# Mutations in a Nanobody Directed at a Bleomycin Resistance Protein

The target was the bleomycin resistance protein from Microbacteriaceae.

Target sequence: MTTPWRGSSAAILPVADLQRAVDFYRGIGFEAEIAAVGGYAFVEAGGIRFHLSETVGFDPFVHAAMVYLYVDDVDAVHAAIDLEDAASLIYAELVARRSRGESLARIRPVQDESWGMREFSFADPDNNLIRVGTPLAVS

Starting nanobody (VHH), numbered sequentially along the chain: QLQLVESGGGLVQAGGSMRLSCAASRNIASFLVGWHRQAPGKQRELVAKILGTATNYADSVKGRFTISRDNTKNTVYLQMNSLKVEDTAVYYCAALDIKRKEEYWGQGTQVTVSS

Predicted complex (target, then binder):
């Protein structure tokens, strides 16, 4: 039972403003390194790795990506993130923020989901959706 | 262990065109490649970058410059059209191995735009 598929993976998330995105991920507990060539950053915490690529002409309602992150303690991760509750932001306000180029960052509460995960999600400033979860215990 | 050699620079009249080439000593298809420029007394700035098929440009050159690649020749190009005097600079090719976080720089090629 051998495979040449040995390694790791890293998503590449598009962002409109690289420094804003780096500041956001640093603010929620990631380390981030901006490449000297510019327009690109490496983001990492606790074995989770992804990249940010600055994308001109980015529309957060069209081009934003989704990532699922498996974590050991979903409640502790959620508690460490201080963002506006997504339920308090109506769609019209999100549209207005997009038109003003403002951050779309927001968070949802942790829930046990019917697909067997305890999870929450948050959006980064560019509306990339980050889902975070851990499998529910088998009873 | 990666060498980058820029070529194609020189003197051109304002409104003219020029194409820069960045030849790599080995395959860079998976690398992020950028063109940077540095005018006298100014900081080096990113002009254009390409990763796979995704391209990005500085606002000052958007619509005038085009970055492209030919992976069969391990070469990245910068097509510069509608050149302005403020485009005068040394242009550098840079490549980033995004897996290894290793960066490589060429020696630069001078572009001079005369009025």
């Amino acid at each position: 039972m051998t495979t040449p598929w040995r390694g790791s993976s890293a998503a590449i998330l598009p962002v409109a403003d690289l420094q804003r995105a780096v500041d956001f991920y640093r603010g929620i507990g990631f380390e981030a390194e901006i490449a000297a060539v510019g327009g690109y950053a490496f983001v990492e915490a606790g074995g989770i790795r992804f990249h940010l690529s600055e994308t001109v002409g980015f529309d957060p309602f069209v081009h934003a990506a989704m990532v699922y992150l498996y974590v050991d303690d979903v409640d502790a991760v959620h508690a460490a993130i201080d963002l506006e509750d997504a339920a308090s932001l109506i769609y019209a306000e999100l549209v207005a923020r997009r038109s003003r180029g403002e951050s779309l960052a927001r968070i949802r509460p942790v829930q046990d989901e019917s697909w067997g995960m305890r999870e929450f999600s948050f959006a980064d400033p560019d509306n990339n959706l980050i889902r975070v979860g851990t499998p529910l215990a088998v009873s | 262990q990666l060498q980058l050699v820029e070529s194609g620079g020189g003197l051109v009249q304002a409104g003219g065109s020029m194409r820069l080439s960045c030849a790599a000593s080995r395959n860079i298809a998976s690398f992020l490649v950028g063109w940077h420029r540095q005018a006298p007394g100014k900081q080096r700035e990113l002009v254009a970058k390409i990763l796979g098929t995704a391209t990005n440009y500085a606002d000052s050159v958007k619509g005038r410059f085009t970055i492209s690649r030919d992976n069969t020749k391990n070469t990245v190009y910068l097509q510069m059209n509608s050149l302005k005097v403020e485009d005068t600079a040394v242009y550098y090719c840079a490549a980033l191995d995004i897996k290894r976080k290793e960066e490589y720089w060429g020696q630069g090629t001078q572009v001079t735009v005369s009025s």

Every structure and effect reported here rests on a computed prediction of the interface, not on measurement.

## Ala58→Trp

The first mutant enlarged Ala58, a CDR2 residue that made no consistent contact with the target. The calculation favored the change, and this mutant became the incumbent. The new indole lay against target Glu54 and Val56, where a strand gives way to a loop. It probably covered nonpolar surface that a methyl group could not reach.

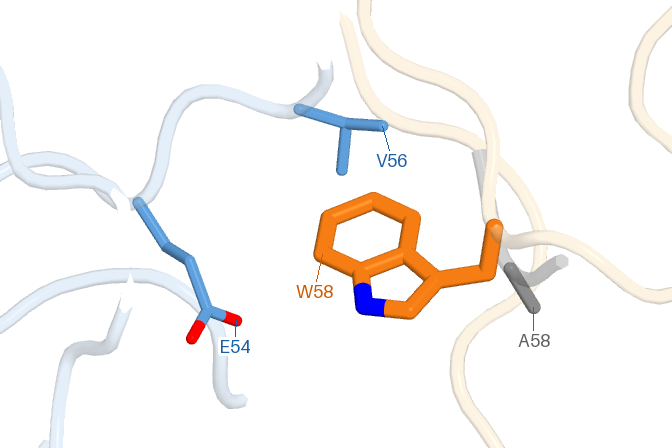
Ala58→Trp beside target Glu54 and Val56, with the old side chain gray, the new one orange and target residues blue. Only one of the repeated predictions is pictured each time, with dashes for its possible hydrogen bonds; only those that persist from model to model count as bonds in the text.

## Trp58→Ala/Glu103→Asp

This mutant reversed the first mutation and shortened Glu103 in CDR3, which rested on target Ala35, Ala36 and Val37 and hydrogen-bonded to the Ala36 backbone. The pair was expected to hurt and was not kept. Ala58 lost hold of the target, while Asp103 retained only the packing against Ala36 and Val37. Removal of the indole could have been enough to explain the result.

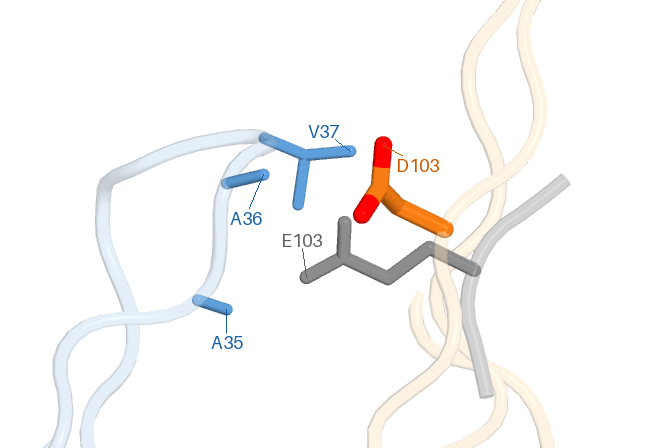
Glu103→Asp beside target Ala35, Ala36 and Val37.

## Asn56→Ala/Tyr57→Phe/Trp58→Phe

Three consecutive CDR2 residues were trimmed. Binder Asn56 lay against target Thr55 and Val56 and hydrogen-bonded to the latter's backbone, Tyr57 grazed that valine, and Trp58 covered it together with target Glu54. The calculation disfavored the combination. Ala56 made no lasting contact, Phe57 remained peripheral, and Phe58 reached only the valine. The losses at binder positions 56 and 58 were the likely causes, though their shares could not be separated.

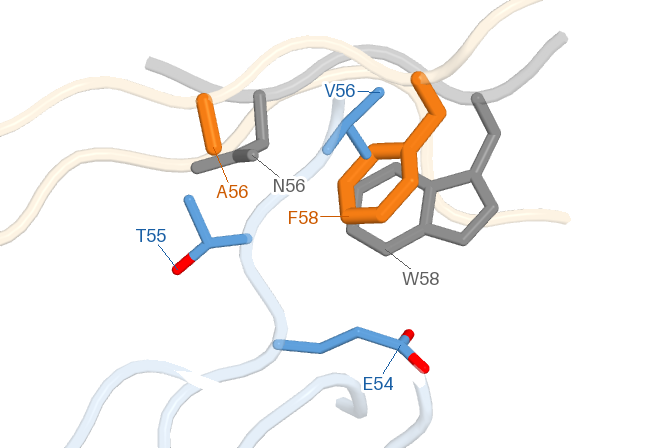
Asn56→Ala/Trp58→Phe beside target Glu54, Thr55 and Val56.

## Asn56→Leu/Tyr57→Arg/Ile98→Leu

Binder Asn56 and Tyr57, both next to target Val56, were replaced along with Ile98, a CDR3 residue resting on target Tyr40. This mutant was strongly disfavored. Leu56 met target Ile12 instead of the loop, Arg57 found no stable partner, and Leu98 touched target Tyr40 and Phe42. Binder Trp58 also picked up target Thr55. Leucine's side chain cannot hydrogen-bond, and the changed partners suggested that CDR2 had shifted on the surface.

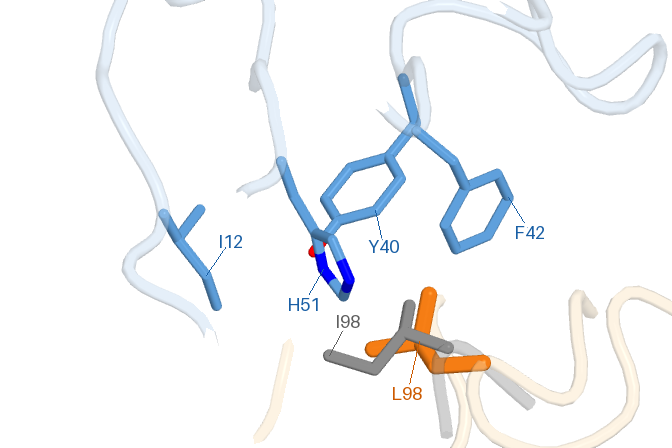
Ile98→Leu among target Ile12, Tyr40, Phe42 and His51.

## Asn56→Pro

A single mutation replaced the binder asparagine that sat against target Thr55 and Val56. It was expected to hurt severely, and the nanobody could no longer be placed reliably on the target. Proline both removes the polar side chain and restricts the backbone, and either effect might have unsettled CDR2.

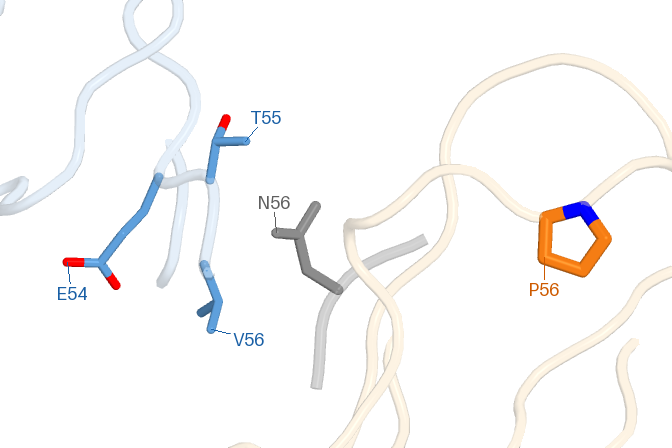
Asn56→Pro, laid onto the incumbent's pose, beside target Glu54, Thr55 and Val56.

## Lys99→Arg

Lys99 in CDR3 had no regular partner on the target. The calculation was essentially indifferent to arginine there, and the lysine stayed. Arg99 was equally unengaged, so the exchange presumably mattered little because it preserved the charge at a site outside the interface.

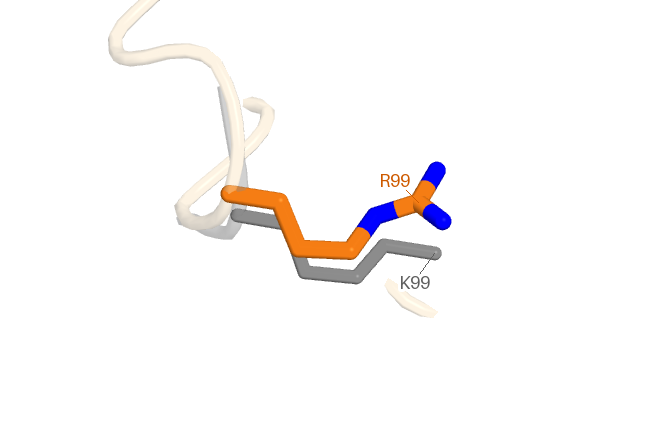
Lys99→Arg, with no target residue near enough to be drawn.

## Asn56→Gln/Glu103→Met

Both binder residues in this pair hydrogen-bonded to the target backbone, Asn56 at Val56 and Glu103 at Ala36. Their replacement was heavily disfavored by the calculation. No dependable binding geometry emerged, so contacts could not explain the result. Glutamine's extra methylene may have carried the amide past its partner, but that mutation was not tested alone.

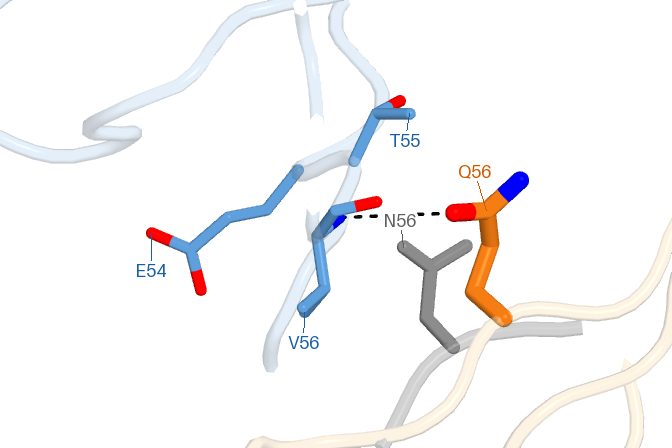
Asn56→Gln beside target Glu54, Thr55 and Val56.

## Ile98→Val/Glu103→Tyr

In CDR3, Ile98 was shortened where it met target Tyr40, and Glu103 became aromatic where it met the target's Ala35–Val37 stretch. The mutant was disfavored. Val98 touched target Tyr40 and Phe42, whereas Tyr103 kept Ala36 and Val37 but gave up Ala35 and the backbone hydrogen bond. The binder's framework His36 also stopped packing against target Val37. The bulky ring may have fitted this loop poorly, although the valine could have contributed.

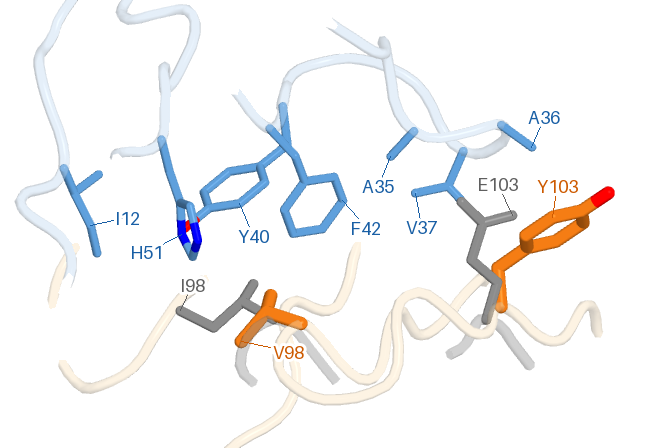
Ile98→Val/Glu103→Tyr with target residues including Ala36, Val37, Tyr40 and Phe42.

## Lys49→His/Leu96→Phe/Glu103→Met

Lys49 in CDR2 hydrogen-bonded to target Ser53 and to the backbones of Gly39 and Glu54. In CDR3, Leu96 nestled among target Ala35, Val37, Tyr40 and Phe42, and Glu103 lay along Ala35–Val37. Changing all three was expected to hurt badly, and the model settled on no trustworthy complex. Histidine lacks lysine's reach and phenylalanine may have crowded the leucine site, but no single cause could be assigned.

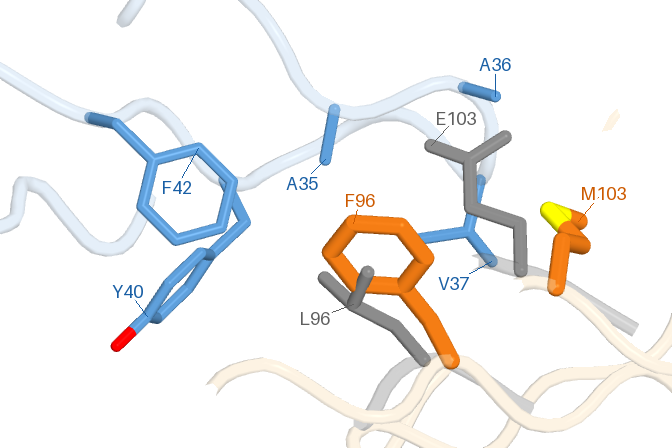
Leu96→Phe/Glu103→Met with target Ala35, Ala36, Val37, Tyr40 and Phe42.

## Leu32→Ile/Ile98→Leu/Lys101→Gln

Leu32 in CDR1 and Ile98 in CDR3 both leaned on target Tyr40, while binder Lys101 lay against target Phe42 and formed a salt bridge with Glu33. The calculation strongly disfavored this mutant and left its placement uncertain. Altered branching around the tyrosine and the loss of a positive charge were both plausible reasons.

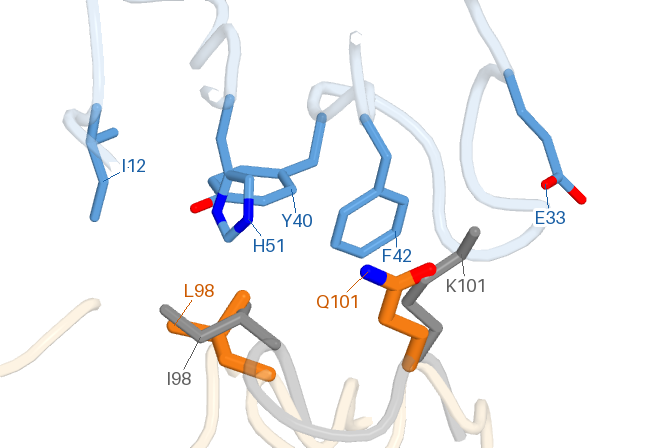
Ile98→Leu/Lys101→Gln with target Ile12, Glu33, Tyr40, Phe42 and His51.

## Leu32→Lys/Ile98→Thr

The same two binder neighbors of target Tyr40 were made polar, one of them charged. A large penalty was predicted, again without a credible binding arrangement. The aromatic ring probably needed nonpolar cover, and burying an ammonium or hydroxyl group there would have meant stripping away its water.

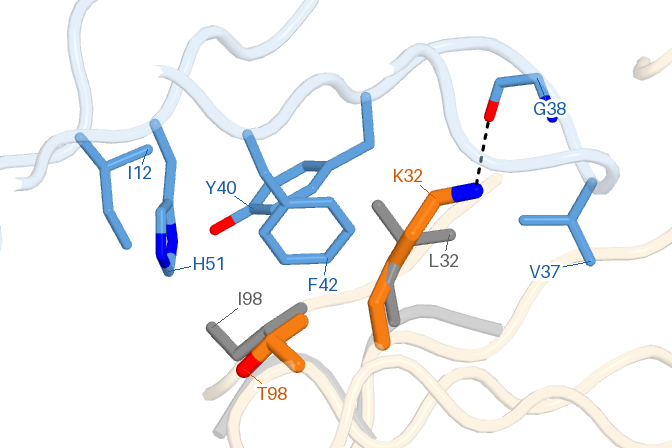
Leu32→Lys/Ile98→Thr with target residues including Val37, Gly38, Tyr40 and Phe42.

## Lys49→Tyr

Binder Lys49, the hydrogen-bonding partner of target Gly39, Ser53 and Glu54, was now changed alone. Tyrosine was sharply disfavored, leaving Ala58→Trp as the incumbent's only mutation. Tyr49 kept the bonds to Ser53 and the Glu54 backbone but merely rested against Gly39, and binder Ile98 gained target Phe42. These modest differences hardly explained so large an effect. A flexible, positively charged donor may simply have suited this oxygen-rich site better than a rigid phenol.

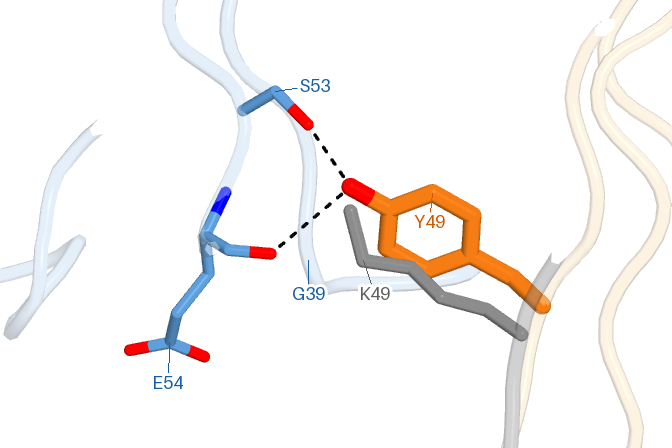
Lys49→Tyr beside target Gly39, Ser53 and Glu54.

## Tyr57→His/Glu103→Gly

Binder Tyr57, which only brushed target Val56, became histidine, and Glu103 lost the side chain that ran along target Ala35–Val37. The pair was expected to help, and both mutations joined Trp58 in the incumbent.

The contacts offered little explanation. His57 remained marginal and Gly103 scarcely reached target Val37. Binder Ile98 gained target Phe42, but binder His36 lost its packing against Val37 and Lys101 its salt bridge to target Glu33. Glycine may have let CDR3 settle differently, though the histidine could also have been responsible. The glutamate's contacts were evidently dispensable in this setting.

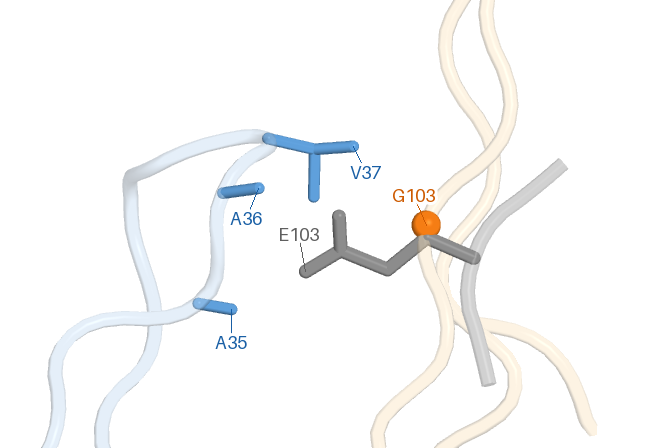
Glu103→Gly beside target Ala35, Ala36 and Val37.

## Leu32→Met/Asn56→Asp/Lys101→Arg

In the new incumbent, Leu32 touched target Tyr40, Asn56 touched target Thr55 and bonded to the Val56 backbone, and Lys101 lay on target Phe42. The calculation favored the triple mutant, which was carried forward.

Met32 spread across target Gly39 and Tyr40. Asp56 preserved the asparagine's contacts and added packing against target Val56. Arg101 stayed on Phe42 and formed a salt bridge with target Glu44, although it approached the like charge of target Arg49. Binder Lys49 gained packing against target Glu54 and lost its bond to the Gly39 backbone. Each replacement kept its predecessor's role while extending its contacts, which may explain the joint benefit.

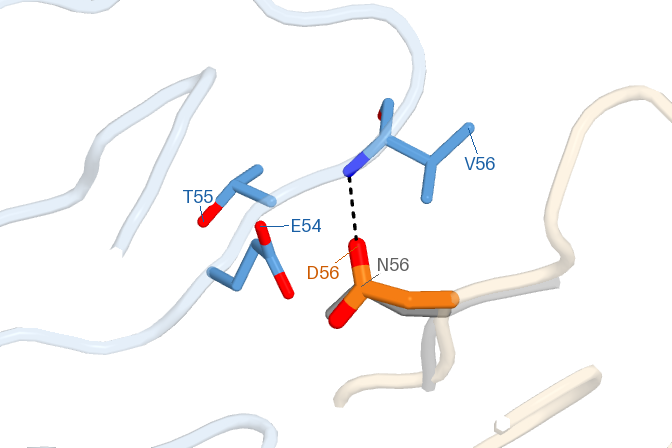
Asn56→Asp beside target Glu54, Thr55 and Val56.

## Met32→Leu/Trp58→Ala

Two binder residues reverted to their starting identities: Met32, over target Gly39 and Tyr40, and Trp58, over target Glu54 and Val56. This was expected to hurt greatly. Leu32 retained only Tyr40, and Ala58 hardly reached Val56. New contacts from binder Leu96 to target Phe42 and from binder Arg101 to target Glu33 did not compensate. Given the first mutant's result, the missing indole probably accounted for at least part of the loss.

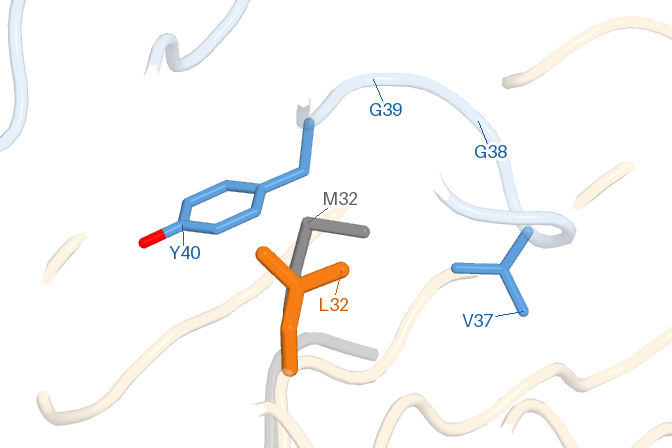
Met32→Leu beside target Val37, Gly38, Gly39 and Tyr40.

## Leu96→Met/Tyr104→Trp

In CDR3, Leu96 sat among target Ala35, Val37 and Tyr40, while Tyr104 just skimmed Val37. The calculation strongly disfavored replacing them, and the incumbent stood. Met96 kept the leucine's partners and added target Phe42, Trp104 stayed peripheral, and binder Arg101 gained a salt bridge to target Glu33. The contacts therefore did not account for the penalty. Methionine's flexibility or the indole's effect on CDR3 shape might have been responsible.

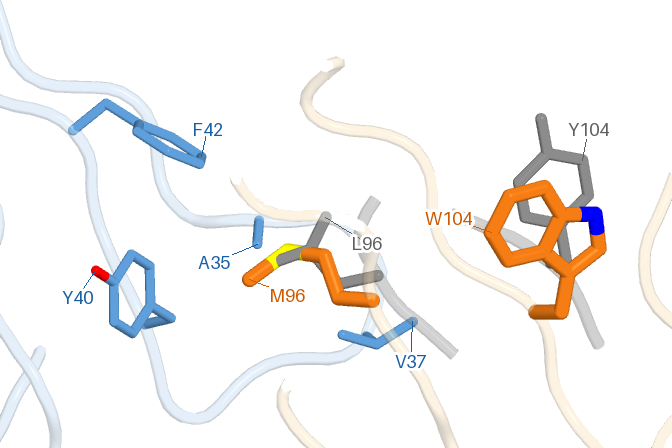
Leu96→Met/Tyr104→Trp with target Ala35, Val37, Tyr40 and Phe42.

## Leu32→Met/Asn56→Asp/Tyr57→His/Ala58→Trp/Lys101→Arg/Glu103→Gly in the final design

The best design overall carried these six mutations. It was strongly favored over the starting nanobody, and its interface was predicted with moderate confidence.

Final sequence: QLQLVESGGGLVQAGGSMRLSCAASRNIASFMVGWHRQAPGKQRELVAKILGTATDHWDSVKGRFTISRDNTKNTVYLQMNSLKVEDTAVYYCAALDIKRREGYWGQGTQVTVSS

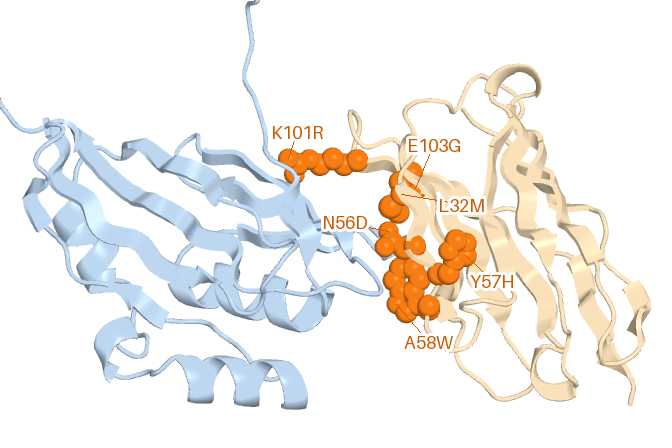
The final complex, with the target pale blue, the binder pale orange and side chains that differ from the start as orange spheres.

## What the target wanted from a binder

Along the target's Ser53–Val56 segment, the predictions favored a broad aromatic ring at binder position 58, a short hydrogen-bonding residue at 56 (Asp or Asn), and lysine at 49. Trp58 was the only gain traced to a single mutation. Pro56 and Tyr49 were each strongly disfavored alone, and Ala, Leu and Gln at 56 appeared only in disfavored combinations.

Over target Val37, Tyr40 and Phe42, the predictions favored nonpolar cover from binder Met32, Leu96 and Ile98. Binder Ala94 and Trp105 also lay against Val37, and binder His36 bonded to its backbone. At the edge of this patch, the preferred designs had a long cation at binder position 101, with arginine lying on Phe42 and reaching target Glu44. Binder position 103 needed no side chain, at least alongside His57.

The predictions argued against shrinking Trp58, making the binder residues around target Tyr40 polar, or assuming that similar hydrophobic residues were interchangeable, although much of this evidence came from combined mutations. Added contacts alone were a poor guide, since several disfavored mutants gained them too.